Scientist: The target is the ribonuclease P protein component from Gammaproteobacteria: MPGYGFPRKLRLTEPAQFKAVFSQANFKVSNRFFLILARHNSLETGRLGLVVGKKNLPKAFQRNRIKRLLRYSFRTNQSLLQGLDIVILARSNMSDQSNKQVSQNIEYLWPDLVKKAASKSHNPSNQK

The starting design is a 64-residue minibinder: QEEEIRELAERLEERKEEAKKGESKVDIDGDGVSAASILKILLEMVKKRKNLENVRDIARILLQ

Where does it sit?

Colleague: The binder's strand, around D27, pairs with the target's strand at L50 to V52, beside the target's basic R63, K67 and R71. The binder's second and third helices cover a hydrophobic patch formed by target P15, F18, F22, L35, L37 and L89. All structures and binding effects here are a prediction model's plausible guesses, not measurements.

Scientist: With that design as the incumbent, what does mutating the binder to D29N+I38S+L42Y do?

Colleague: It is predicted to bind far worse. In the second helix, S38 loses isoleucine's contacts with target F18 and F22, while Y42 still meets F22. Loop residue N29 trades a salt bridge to target R71 for a hydrogen bond. Uncovering the aromatic rings is a likely cost, though no mutation is isolated.

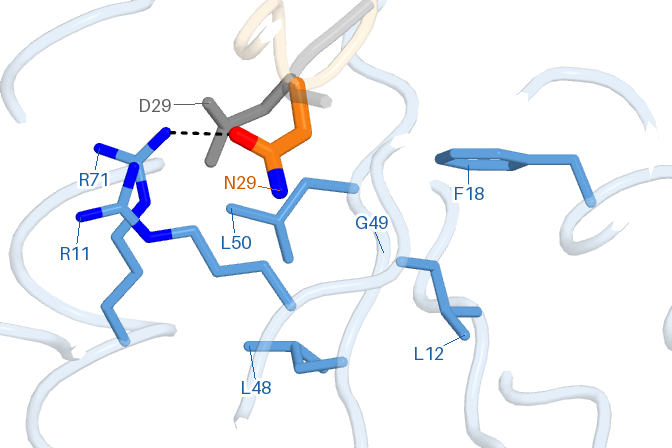
D29N near target L50 and R71, with the old side chain gray, the new one orange and target residues blue. Throughout, dashed lines are the polar contacts of just the one model drawn; only those that persist from model to model count as bonds in the text.

Scientist: What about D27W+D29W+E44Y?

Colleague: Predicted binding is about the same, so the incumbent stays. The tryptophans give up backbone bonds to the target strand and salt bridges to target R63, K67 and R71. Y44, in the second helix, rests against target K19 without the former charge pairing. New contacts may compensate: binder I41 reaches target F18, and binder N51 and N54 bond to target A25's backbone.

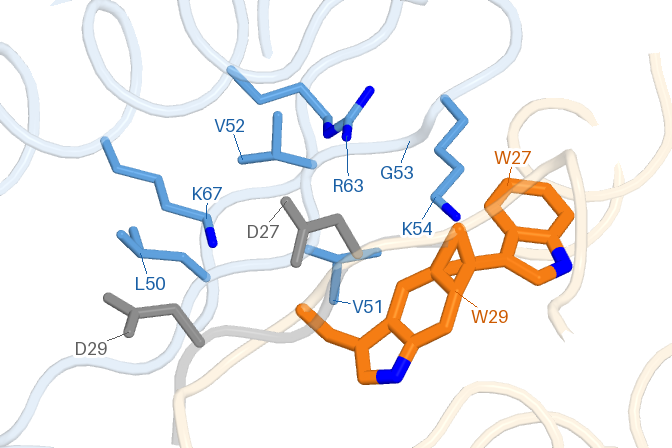
D27W and D29W near target L50, V52, R63 and K67.

Scientist: And D29S+G32S+L62N?

Colleague: This mutant is predicted to bind worse. Loop residue S32 gains a hydrogen bond to target T13's backbone, but S29 no longer reaches target K67 or R71. In the third helix, polar N62 loses leucine's light touch on target V51 and L89. The losses apparently outweigh the gain.

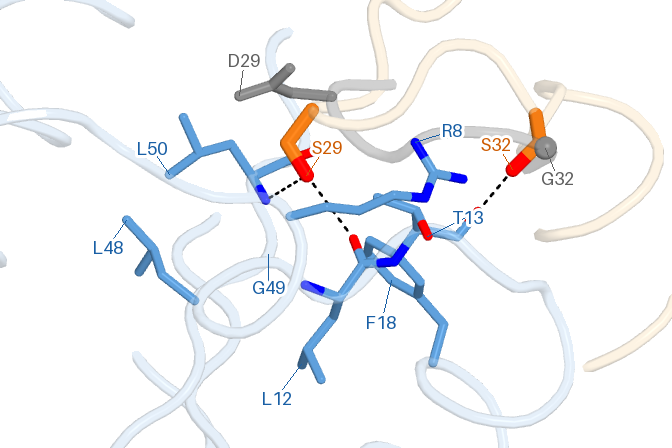
D29S and G32S near target T13 and L50.

Scientist: How does S24E+D29E+M45D fare?

Colleague: Predicted binding hardly changes. E29 preserves the salt bridge to target R71, while loop residue E24 loses a backbone hydrogen bond to target K54. In the second helix, D45 replaces methionine's packing against target F22 and S23 with a hydrogen bond to S23. Gains elsewhere, including binder V26 against target V51, may balance this.

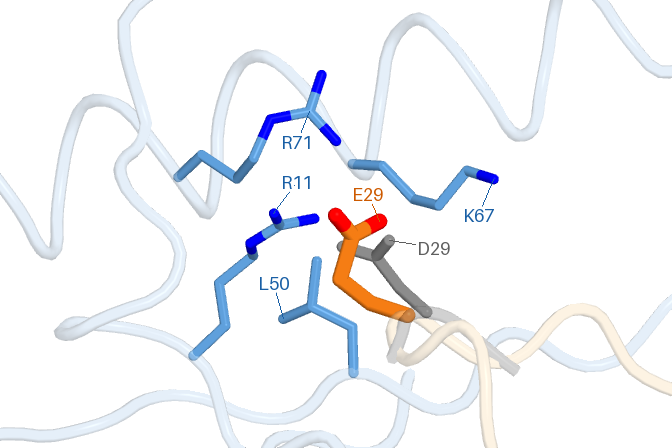
D29E near target L50, K67 and R71.

Scientist: What happens with V33K+S37N+E53R?

Colleague: The prediction is worse binding. Binder V33 nestles against target T13, E14, P15 and F18, and a lysine in that loop holds none of them. N37 still meets target P15. In the third helix, R53 replaces a salt bridge to target K28 with a like charge. Either loss could be responsible.

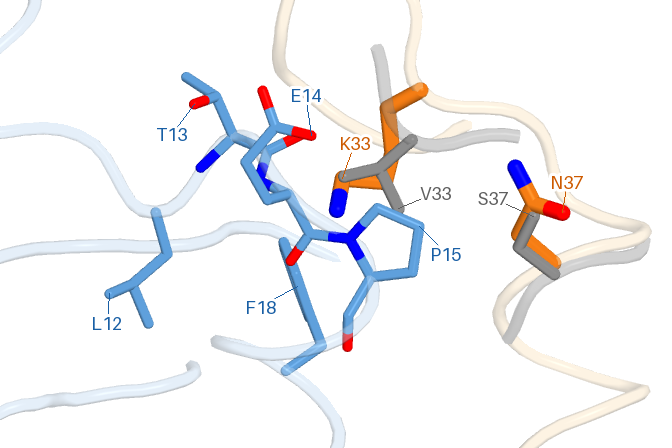
V33K and S37N near target T13, E14, P15 and F18.

Scientist: And K25Q+D27I+D29V?

Colleague: It is predicted to bind about as well as the incumbent. The salt bridges to target R63, K67 and R71 go, but all three positions keep their backbone bonds, to target K54, V52 and L50. Isoleucine and valine suit extended backbones and lie against the target's long basic side chains, which may offset the lost charges.

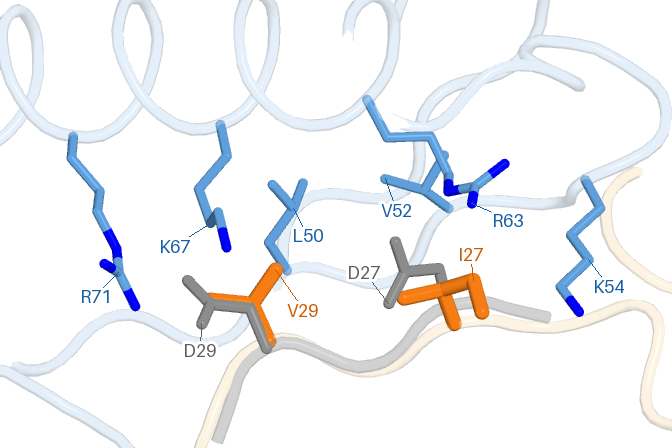
D27I and D29V near target L50, V52, R63 and K67.

Scientist: What does D31S+L42V+D57E do?

Colleague: Predicted binding stays level. In the third helix, the longer E57 keeps the salt bridge to target K28, adds one to R91 and touches L35. Loop residue S31 loses the bridge to target R8, and V42 still contacts target F22. The gains and losses seem to cancel.

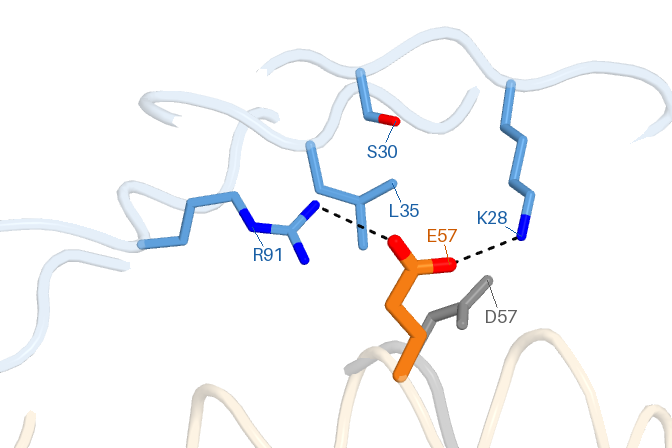
D57E near target K28, L35 and R91.

Scientist: How about I28L+D29Y+I58R?

Colleague: That one is predicted to bind far worse. L28 still meets target V51, but Y29 loses the backbone bond to target L50 and the bridge to R71. In the third helix, R58 puts a charge against hydrophobic target F22 and L37 and loses L89. Since the W29 mutant tolerates similar losses at 29, I suspect the arginine.

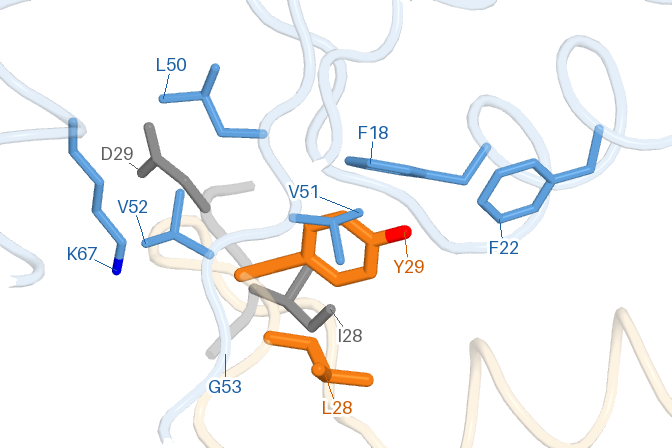
I28L and D29Y near target F18, L50 and V51.

Scientist: And V26I+I28V+D31P?

Colleague: It is predicted to bind better and becomes the incumbent. On the strand, I26 only grazes the target, as valine does, while position 28 shifts its contact from target V51 to F18. P31 gives up the bridge to target R8. Binder L62 now settles against target V51 and L89. The reshaped strand may fit more snugly, and proline may stiffen the loop.

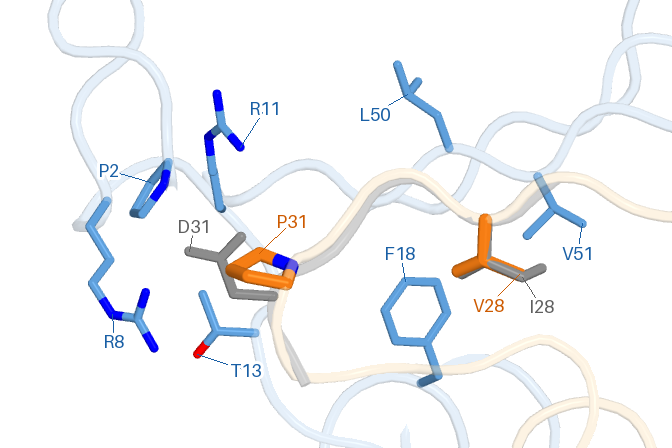
I28V and D31P near target R8, F18 and V51.

Scientist: On that background, what does K25P+S37A+R56M do?

Colleague: Binding is predicted to be worse, and the contacts say little about why. P25 keeps the loop's backbone bond to target K54, A37 stays against target P15, and position 56 has no lasting contact either way. Binder D27 does lose its packing against target V52.

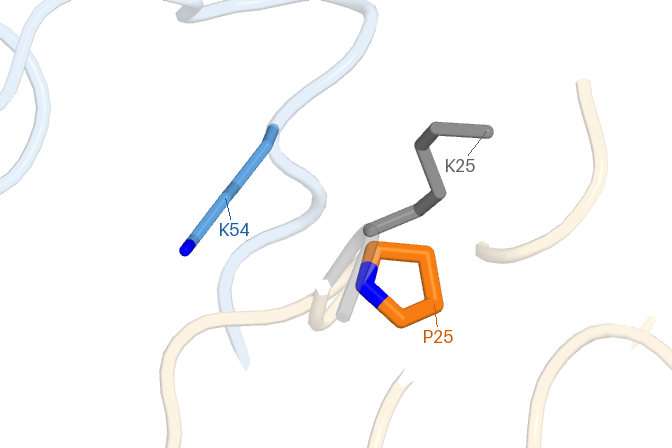
K25P beside target K54.

Scientist: What about I41L+L42E+L62Q?

Colleague: The mutant is predicted to bind far worse. L41 retains the contacts with target P15 and K19, but E42 lets go of target F22, and Q62 of target V51 and L89. Replacing these helical leucines with polar residues probably leaves the hydrophobic patch poorly covered.

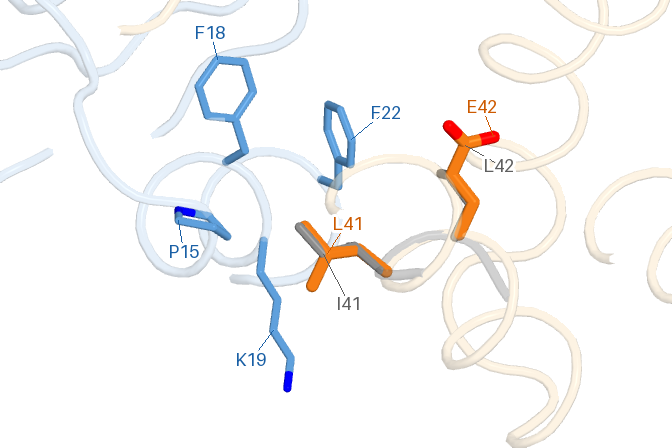
I41L and L42E near target P15, K19 and F22.

Scientist: And I26V+V28I+D57E?

Colleague: It is expected to bind worse. With the original strand restored, I28 touches target V51 as well as F18, while binder L62 loses target L89. E57 bridges only to target K28, like the aspartate. D57E also appears in a neutral mutant, so the I26 and V28 pairing seems to matter, though it isn't isolated.

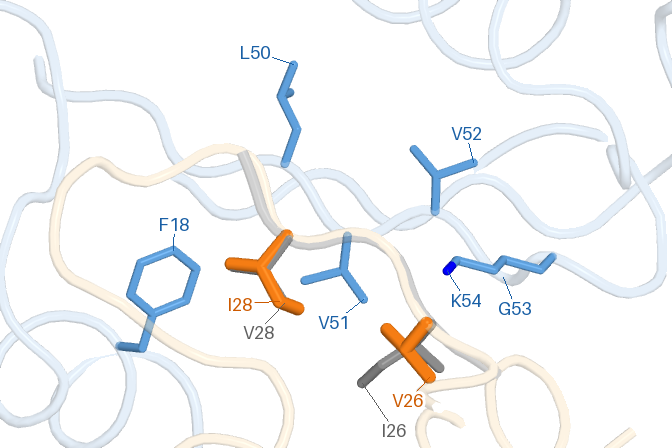
I26V and V28I near target F18, V51 and V52.

Scientist: How does K25R+E44D+I58F do?

Colleague: Worse binding is predicted. R25 keeps the backbone bond to target K54, but the shorter D44 loses the bridge to target K19. F58 adds target L35 and L89 to isoleucine's F22 and L37, yet the extra contact brings no net benefit. The ring may be too bulky here.

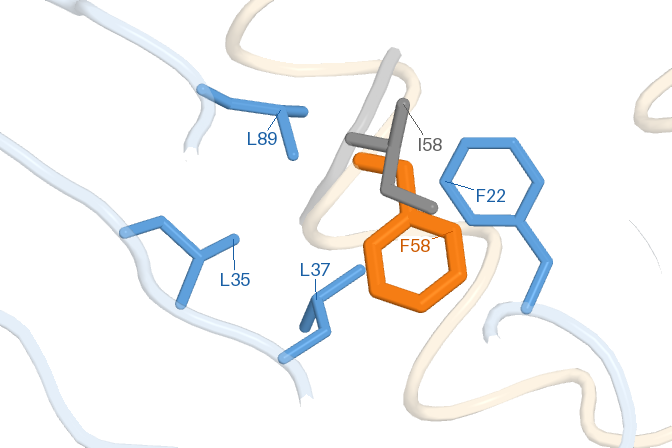
I58F near target F22, L35, L37 and L89.

Scientist: What happens with Q1S+G30S+K50I?

Colleague: This mutant is predicted to bind better and takes over as the incumbent. None of these loop positions has a steady target contact beforehand. Now S30 hydrogen-bonds to target L12's backbone and touches F18, while I50 leans on target S23. S1 remains out of contact, so the other two are the likelier contributors.

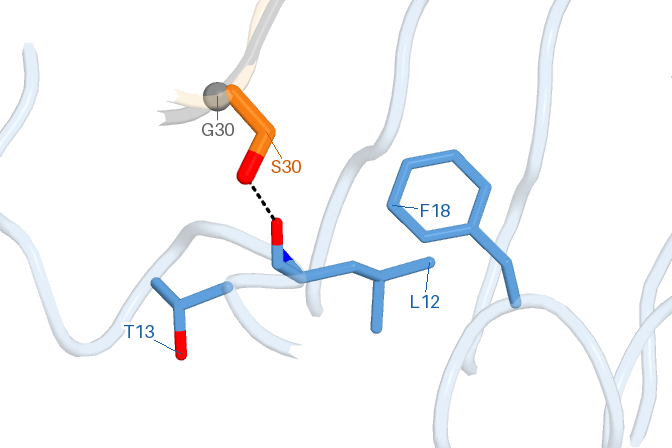
G30S near target L12, T13 and F18.

Scientist: From there, what about K25E+D29E+Q64F?

Colleague: It is predicted to bind worse, even though E29 bridges to target K67 as well as R71, and E25 keeps the backbone bond to target K54. At the binder's end, F64 swaps a hydrogen bond to target N56 for a backbone bond to K55. These contacts don't clearly explain the decline.

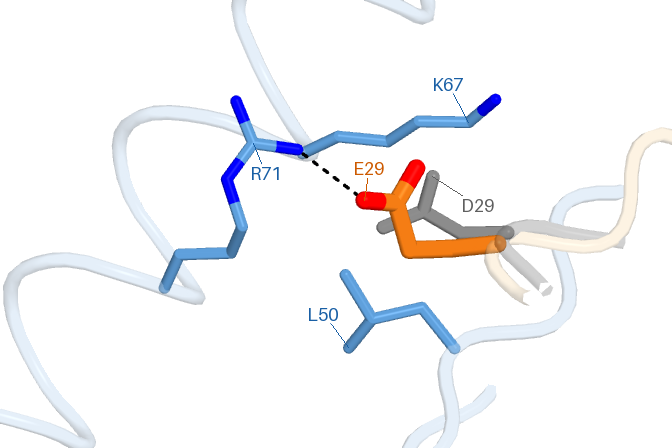
D29E beside target L50, K67 and R71.

Scientist: And E14K+S24A+E44D?

Colleague: Predicted binding is essentially unchanged, and the incumbent stays. Position 14, in the first helix, is off the interface, and A24 keeps the bond to target K54, which uses the binder's backbone. D44 again loses target K19, suggesting that this salt bridge is dispensable.

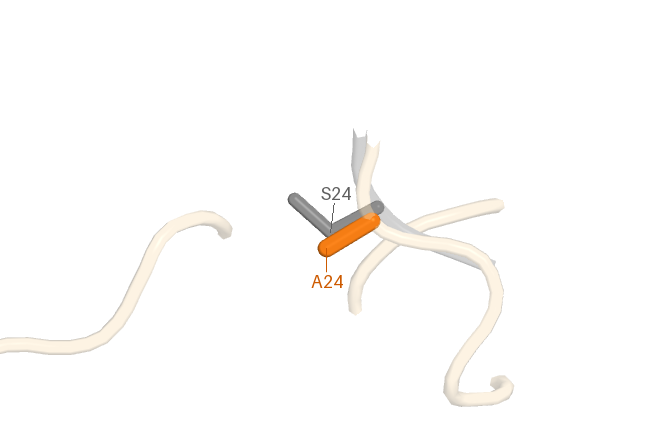
S24A, with no target residue close enough to be drawn.

Scientist: Which design is best overall?

Colleague: The one carrying V26I+I28V+D31P and Q1S+G30S+K50I. It is predicted to bind far better than the start, with a confidently modelled interface: SEEEIRELAERLEERKEEAKKGESKIDVDSPGVSAASILKILLEMVKKRINLENVRDIARILLQ

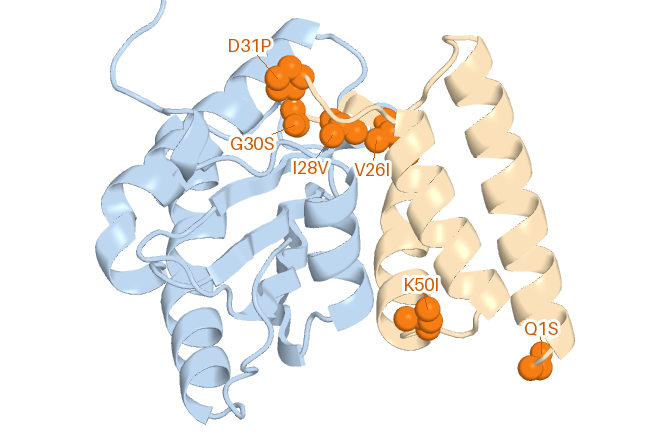
The final complex, with the target pale blue, the binder pale orange and side chains that differ from the start as orange spheres.

Scientist: So what does this target want from a binder?

Colleague: Since the mutations come in groups, individual roles are inferences. The predictions favor aliphatic side chains over the hydrophobic patch: binder V33 and I38 on target F18, binder I38, L42 and I58 around target F22, and binder L62 on target V51 and L89. They also favor backbone pairing along target L50 to K54, with binder I26, V28 and P31 together, a small hydrogen-bonding residue at 30 and a hydrophobic one at 50.

Acids at binder 27, 29, 53 and 57 complement the target's basic residues, although those at 27 and 29 can be replaced together without a predicted penalty, and extra salt bridges guarantee nothing. Above all, the predictions favor keeping charged or strongly polar side chains out of binder positions 33, 38, 42, 58 and 62.